Student: The target is a putative antirestriction protein from Enterobacterales, possibly just one domain of it.

Target sequence: MNTQTPAAFHVDRYVKMRFLPMLFSHDYVRAEHNVFLYASRFLSGYDGCEWEFIVLKKGGGFMQPCAAEWHFVSPDNGADLALSAEAAGLVITALVLNHRSWMYDRHDEPELCEHYCQRFRQLLAYAETHCEAAAIFRALD

Starting nanobody, numbered sequentially: QVQLQESGGGLVQPGGSLRLSCAASGSLERILEVGWYRQPPGKQREWVATILRSGSIKYADSVKGRFAISRDNAKNTVYLQMNDLKPEDTAVYYCNAMTPGRVSWGQGTQVTVSS

Predicted structure:
Amino acid sequence: MNTQTPAAFHVDRYVKMRFLPMLFSHDYVRAEHNVFLYASRFLSGYDGCEWEFIVLKKGGGFMQPCAAEWHFVSPDNGADLALSAEAAGLVITALVLNHRSWMYDRHDEPELCEHYCQRFRQLLAYAETHCEAAAIFRALD
Amino acid sequence: QVQLQESGGGLVQPGGSLRLSCAASGSLERILEVGWYRQPPGKQREWVATILRSGSIKYADSVKGRFAISRDNAKNTVYLQMNDLKPEDTAVYYCNAMTPGRVSWGQGTQVTVSS
């Protein structure tokens, strides 16, 4: 029976040793820490939580903060948005992927740079089809 | 936001060559990665080649050895030299640029490989 795999699907938190290197390559410990720091900066009321790991059918993935809804606030671009957990996860993960891709370029790490560029493109391609796409791209602006 | 303009497409016979250009509205130093993608008739857009700001290059297996990506920072232009063209290379070719927080696409240029 041919059952279509969904475009995005959850993986067990206990498989993080495989998920995190898939997403962030060998520098995943520092990258995961960046996710938590970015959540603290941009998600109002964030004080730590369990994160879900989401794999994308067409490659890559993102981390999603548990709980139902988040308030994304950025003085950098003026965003003040209500986002679902999935949309918040997409935004935070995309910000970290993009930030670190430029960091690896500055530090002459072209293999890591290319990996993060690929993961960022994959994530944005998924975000373009999301029902909250307008809010997601406003947050990333 | 960077704007991208592709040019150099056209009709060519199998075995022929074309050189595509992707002109950027700003300095290539502000673009982390430029990519070439193509959309064959009735198919989804597929990756062809990328070049990082550092100069590191990657190609899709289907074009390796036949296509060459390069750039000219003085002209803010990235090129795709396409040699030994085959009918399956027929597609609209797009360039794409990664800048902080954004991916930008050009409008595309048609390449047709036909007897």

Tutor: Every structure and every effect on binding here comes from computation, not experiment.

Student: The first trial changes the binder's CDR3: threonine 99 to leucine and proline 100 to glutamate. Thr99 grazes target Asn98 and Trp102, and Pro100 rests on Trp102. Is the pair predicted to be neutral for binding?

Tutor: No, it's beneficial, and becomes the baseline. Leu99 makes backbone hydrogen bonds to both target residues, while Glu100 keeps the Trp102 contact and adds a salt bridge to target Arg106. Binder Arg45 also pairs with target Glu128. Better anchoring of the loop probably helps, though neither substitution can take sole credit.

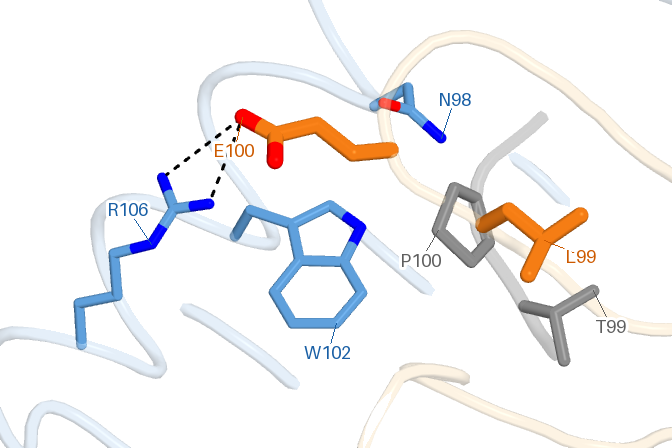
Threonine 99 to leucine and proline 100 to glutamate near target Asn98, Trp102 and Arg106, with old side chains gray, new ones orange and target residues blue. These views use one predicted model apiece and draw its polar contacts as dashes; the description keeps to bonds found in a majority of the models.

Student: How does the computed favourability of binding respond to changing those same residues, leucine 99 to isoleucine and glutamate 100 to arginine?

Tutor: It goes down sharply. Ile99 loses the backbone hydrogen bonds, and Arg100 puts a positive charge beside target Arg106. Repulsion replacing attraction is a likely contributor.

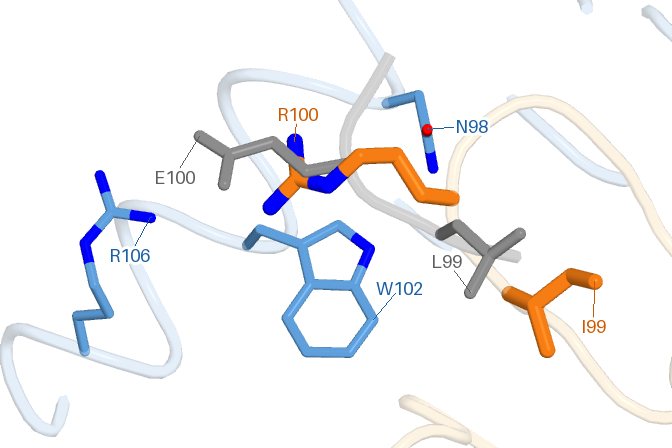
Leucine 99 to isoleucine and glutamate 100 to arginine, near target Asn98, Trp102 and Arg106.

Student: Comment on leucine 99 to valine with serine 56 to asparagine. Ser56, in CDR2, hydrogen-bonds to target Glu114.

Tutor: The pair is predicted to strongly disfavour binding. Asn56 keeps that bond, but Val99 loses leucine's backbone bonds. Valine, isoleucine and threonine all branch next to the backbone, which may hinder the loop shape those bonds need.

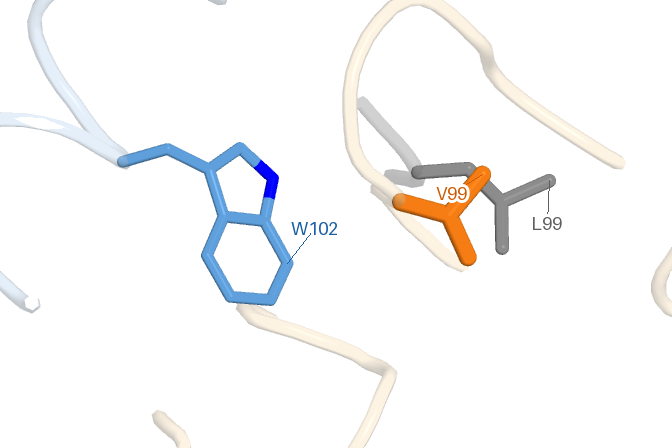
Leucine 99 to valine, beside target Trp102.

Student: Is arginine 30 to phenylalanine with glutamate 100 to tyrosine neutral? Arg30, in CDR1, only brushes target Trp102, while Glu100 pairs with target Arg106.

Tutor: No, it's predicted to be very detrimental. Phe30 stays peripheral. Tyr100 lies against target His99 and Trp102 and hydrogen-bonds to His99, but that apparently cannot replace the salt bridge.

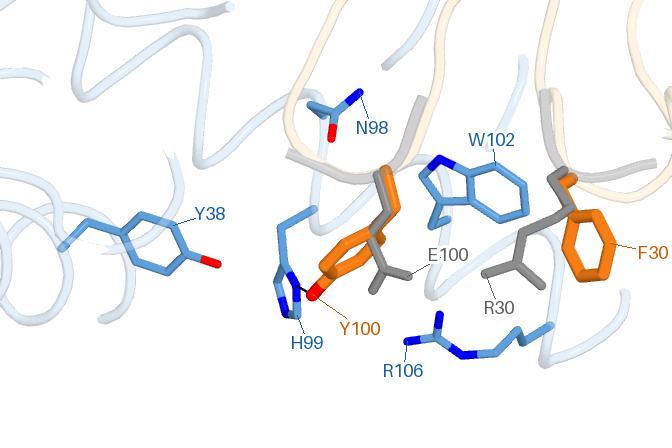
Arginine 30 to phenylalanine and glutamate 100 to tyrosine, near target His99, Trp102 and Arg106.

Student: How is binding affected by valine 34 to isoleucine and valine 103 to isoleucine? Val34, in CDR1, has no lasting target contact. Val103, in CDR3, touches target Phe120 and Leu124 and bonds backbone to backbone with Leu140.

Tutor: Its predicted favourability goes up, making this the new baseline. Ile103 keeps those contacts and also packs against target Phe137 and Leu140, so its extra carbon probably fills the hydrophobic pocket better. Ile34 still has no steady contact, though it could act indirectly.

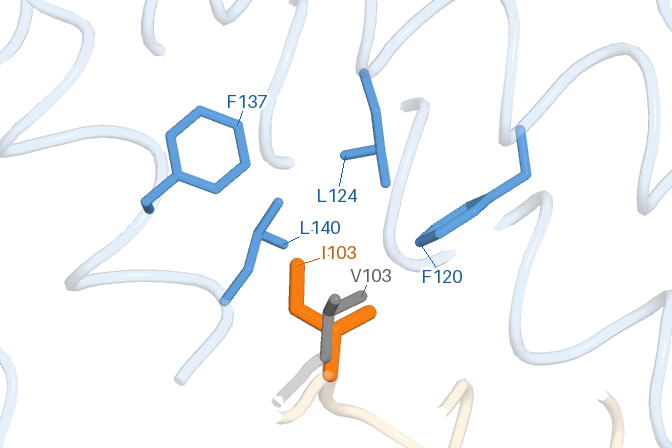
Valine 103 to isoleucine, among target Phe120, Leu124, Phe137 and Leu140.

Student: Does glutamate 33 to arginine with threonine 50 to arginine favour binding? Glu33, in CDR1, touches target Cys117 and forms a salt bridge with Arg121, which CDR2's Thr50 skims.

Tutor: It strongly disfavours binding in the prediction, and the binder can't be placed reliably. There are no contacts to interpret, but two new positive charges near target Arg121 would plausibly repel it.

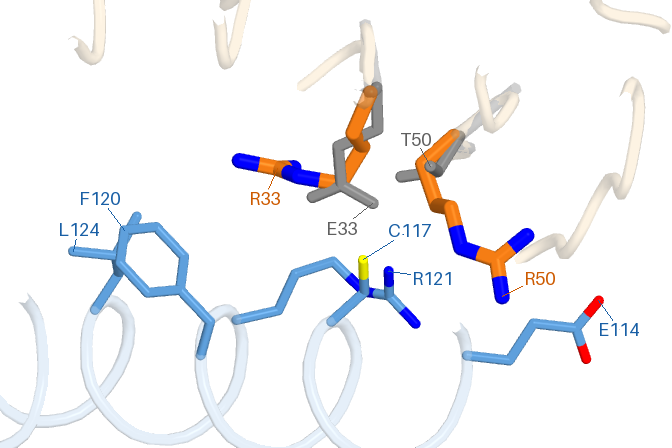
Glutamate 33 to arginine and threonine 50 to arginine, overlaid on the earlier pose near target Cys117 and Arg121.

Student: Is glutamate 100 to phenylalanine with glycine 101 to asparagine neutral? Glu100 holds target Trp102 and Arg106, and Gly101's backbone bonds to target Asn98.

Tutor: No, it's modelled as detrimental. Phe100 touches Trp102 but cannot form a salt bridge. Asn101 keeps the backbone bond and presses against target Asn98 and Leu140. The binder shifts, perhaps to accommodate that side chain, and its Arg45 loses target Glu128.

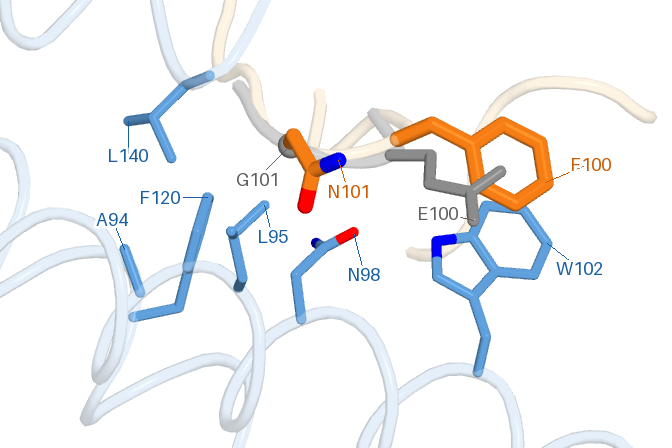
Glutamate 100 to phenylalanine and glycine 101 to asparagine near target Asn98, Trp102 and Leu140, with the old binder overlaid on the new pose.

Student: What happens to favourability with leucine 99 to asparagine and glycine 101 to tyrosine? Both old residues make backbone bonds to the target.

Tutor: The predicted drop is large. Those bonds disappear: Asn99 has no stable contact, and Tyr101 lies against target Leu95 and Asn98. The binder shifts again, suggesting little room for a side chain at 101.

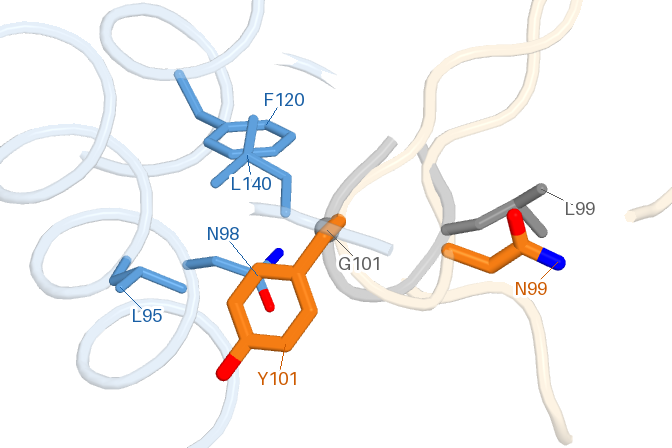
Leucine 99 to asparagine and glycine 101 to tyrosine near target Leu95 and Asn98, with the old binder overlaid on the new pose.

Student: Comment on glutamate 33 to tyrosine with arginine 53 to asparagine. Glu33 pairs with target Arg121, while Arg53, in CDR2, leans on target Trp102 and pairs with Asp105.

Tutor: It's expected to disfavour binding. Tyr33 retains contact with target Cys117, but Asn53 scarcely reaches Asp105. Both salt bridges go, as does the one between binder Lys58 and target Glu114, which probably explains the decline.

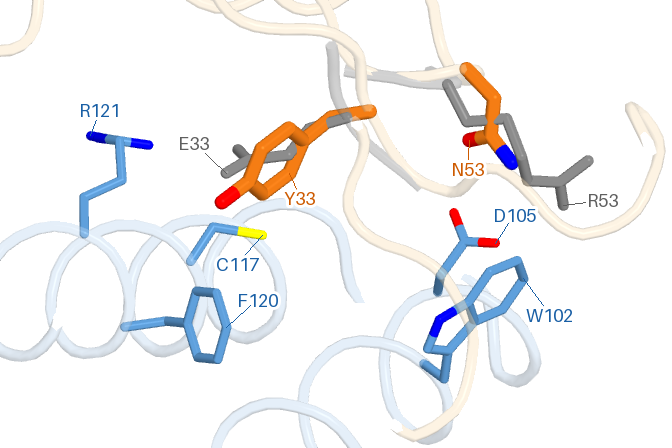
Glutamate 33 to tyrosine and arginine 53 to asparagine, near target Asp105, Cys117 and Arg121.

Student: Is glutamate 29 to phenylalanine with lysine 58 to asparagine neutral? Glu29, in CDR1, grazes target Trp102, and Lys58, in CDR2, has that Glu114 bridge.

Tutor: No, the prediction is detrimental. Phe29 gains no real packing, and Asn58 hardly touches Glu114. The lost interaction may matter, but so may the substitution at 29.

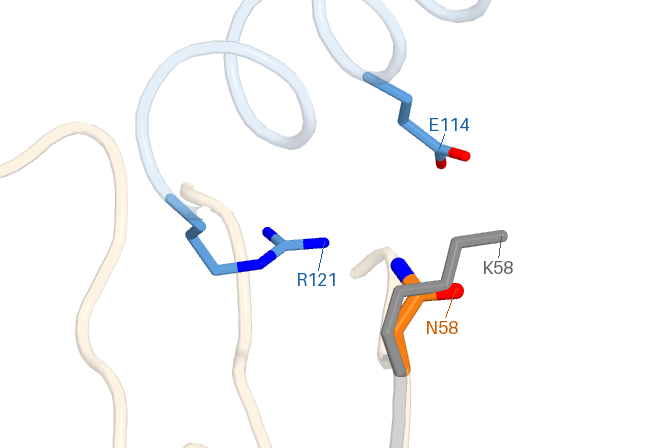
Lysine 58 to asparagine, near target Glu114 and Arg121.

Student: How is favourability affected by leucine 32 to glycine and leucine 52 to glutamine? Leu32, in CDR1, nestles among target Ser101, Trp102, Asp105, Cys113 and Cys117. Leu52, in CDR2, touches target Glu114 and Cys117.

Tutor: It falls steeply in the model. Gly32 keeps only a faint Trp102 contact. Gln52 touches Cys113 and hydrogen-bonds to Glu114, but binder Ser56 and Lys58 lose their bonds there. Emptying the space Leu32 fills is probably costly.

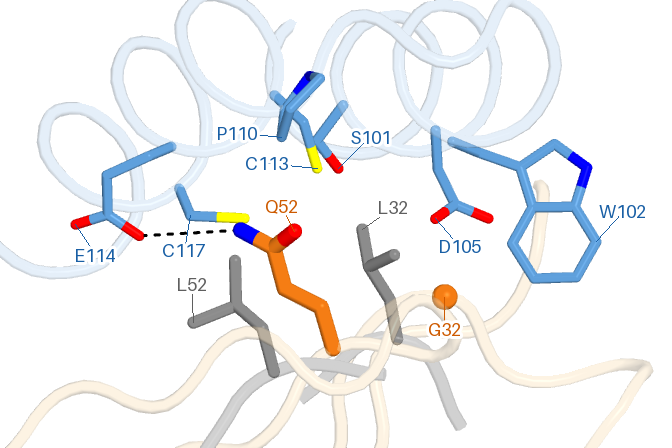
Leucine 32 to glycine and leucine 52 to glutamine, near target Trp102, Cys113, Glu114 and Cys117.

Student: Does glutamate 33 to glutamine with isoleucine 103 to glycine favour binding? These residues hold target Arg121 and the hydrophobic pocket, respectively.

Tutor: It's predicted to disfavour binding greatly. Gln33 trades the salt bridge for hydrogen bonds to target Arg121 and the Cys117 backbone. Gly103 keeps its backbone bond but leaves the pocket empty, likely the larger loss.

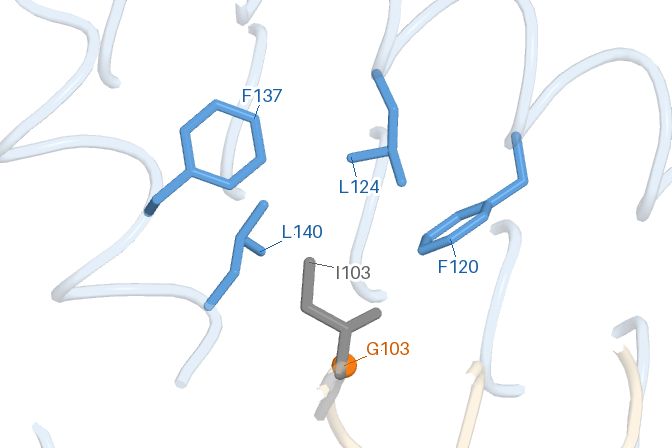
Isoleucine 103 to glycine, beside target Phe120, Leu124, Phe137 and Leu140.

Student: Is serine 56 to leucine with arginine 102 to histidine neutral? Ser56 bonds to target Glu114, and CDR3's Arg102 rests against target Asp141.

Tutor: Yes, roughly neutral as computed, so the baseline stands. His102 keeps the Asp141 contact, and Leu56 packs against target Pro110 and Glu114. That packing may offset the lost hydrogen bond and binder Lys58's salt bridge, which also goes.

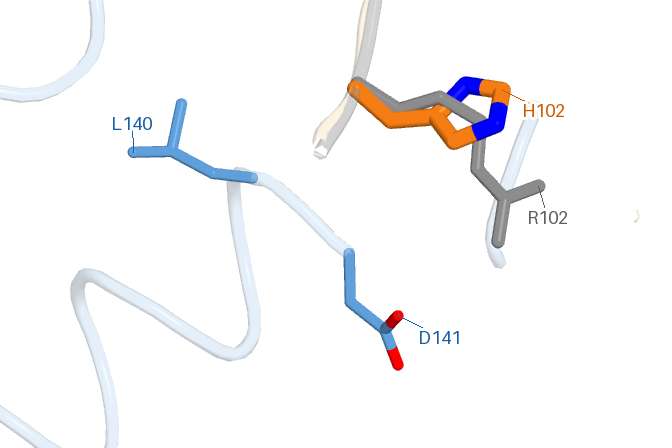
Arginine 102 to histidine, beside target Leu140 and Asp141.

Student: How does favourability respond to arginine 102 to histidine with lysine 58 to asparagine, at target Asp141 and Glu114 respectively?

Tutor: It's predicted to be essentially unaffected, and the baseline stays. His102 again touches Asp141, and this time Asn58 hydrogen-bonds to Glu114. So Lys58's salt bridge looks dispensable, and the earlier decline may owe something to Phe29.

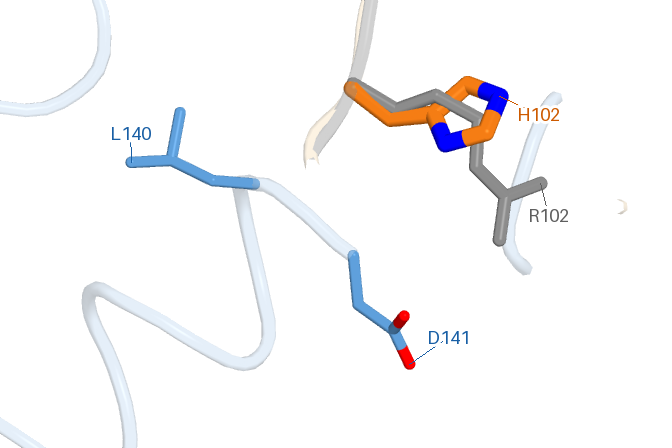
Arginine 102 to histidine, with target Leu140 and Asp141.

Student: Comment on serine 56 to arginine, at target Glu114, with isoleucine 103 to leucine, in the pocket.

Tutor: It's predicted neither to favour nor to disfavour binding appreciably, so neither substitution is kept. Arg56 forms a salt bridge with Glu114 and touches target Pro110. Leu103 keeps the backbone bond and all the pocket packing except against Leu140. Both may be tolerated, or a gain may cancel a loss.

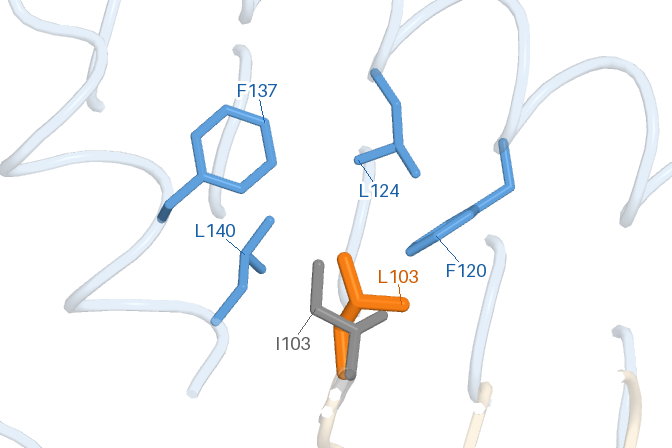
Isoleucine 103 to leucine, among target Phe120, Leu124, Phe137 and Leu140.

Student: Is arginine 30 to lysine with arginine 53 to leucine neutral? Arg30 brushes target Trp102, while Arg53 packs against it and pairs with Asp105.

Tutor: No, it's highly detrimental in the prediction. Lys30 now packs against Trp102, but Leu53 loses both that contact and the salt bridge. As with asparagine there, the missing length and charge probably matter.

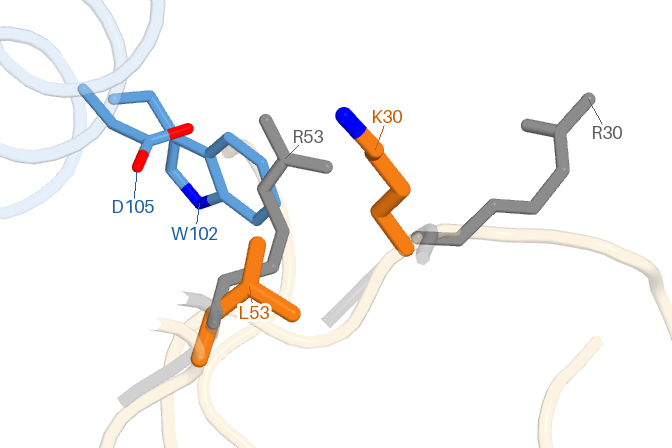
Arginine 30 to lysine and arginine 53 to leucine, near target Trp102 and Asp105.

Student: How is favourability affected by arginine 102 to methionine, beside target Asp141, and isoleucine 103 to phenylalanine, in the pocket?

Tutor: The computed value goes far down, and no dependable binding arrangement emerges. Phenylalanine may be too bulky for the pocket, although methionine could share the blame.

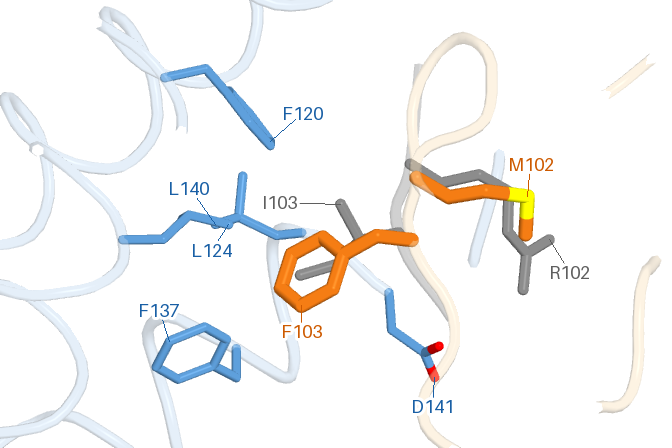
Arginine 102 to methionine and isoleucine 103 to phenylalanine, near target Phe120, Phe137 and Asp141.

Student: Which design is best overall?

Tutor: The baseline carrying valine 34 to isoleucine, threonine 99 to leucine, proline 100 to glutamate and valine 103 to isoleucine. It's predicted to bind far better than the starting nanobody, with a confidently modelled interface.

Final sequence: QVQLQESGGGLVQPGGSLRLSCAASGSLERILEIGWYRQPPGKQREWVATILRSGSIKYADSVKGRFAISRDNAKNTVYLQMNDLKPEDTAVYYCNAMLEGRISWGQGTQVTVSS

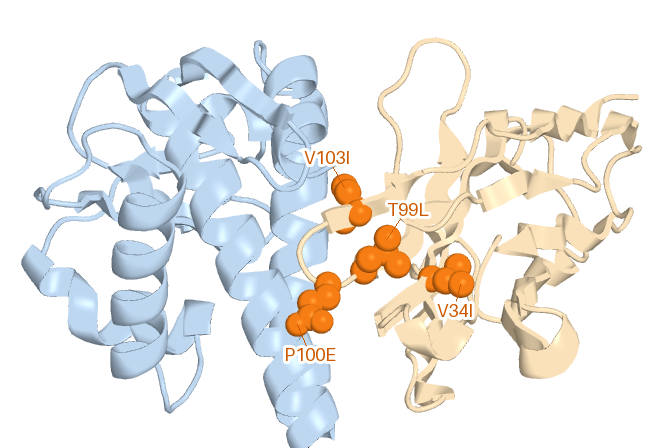
The final complex, with the target pale blue, the binder pale orange and side chains that differ from the start as orange spheres.

Student: What does this target want from a binder?

Tutor: Substitutions came in pairs, so individual roles are inferred. The predictions favour two aliphatic anchors: Leu32 among target Trp102, Cys113 and Cys117, and isoleucine, or perhaps leucine, at 103 against target Phe120, Leu124 and Phe137. Binder Leu99 and Gly101 support backbone bonds to target Asn98.

They also favour complementary charges: binder Glu100 with target Arg106, Arg53 with Asp105, Glu33 with Arg121, and framework Arg45 with Glu128. Binder positions 56 and 58 look more forgiving, and 102 accepts histidine.

They argue against positive charges facing the target's arginines, branching next to the backbone or asparagine at 99, aromatics at 100, side chains at 101, glycine at either anchor, and probably phenylalanine at 103.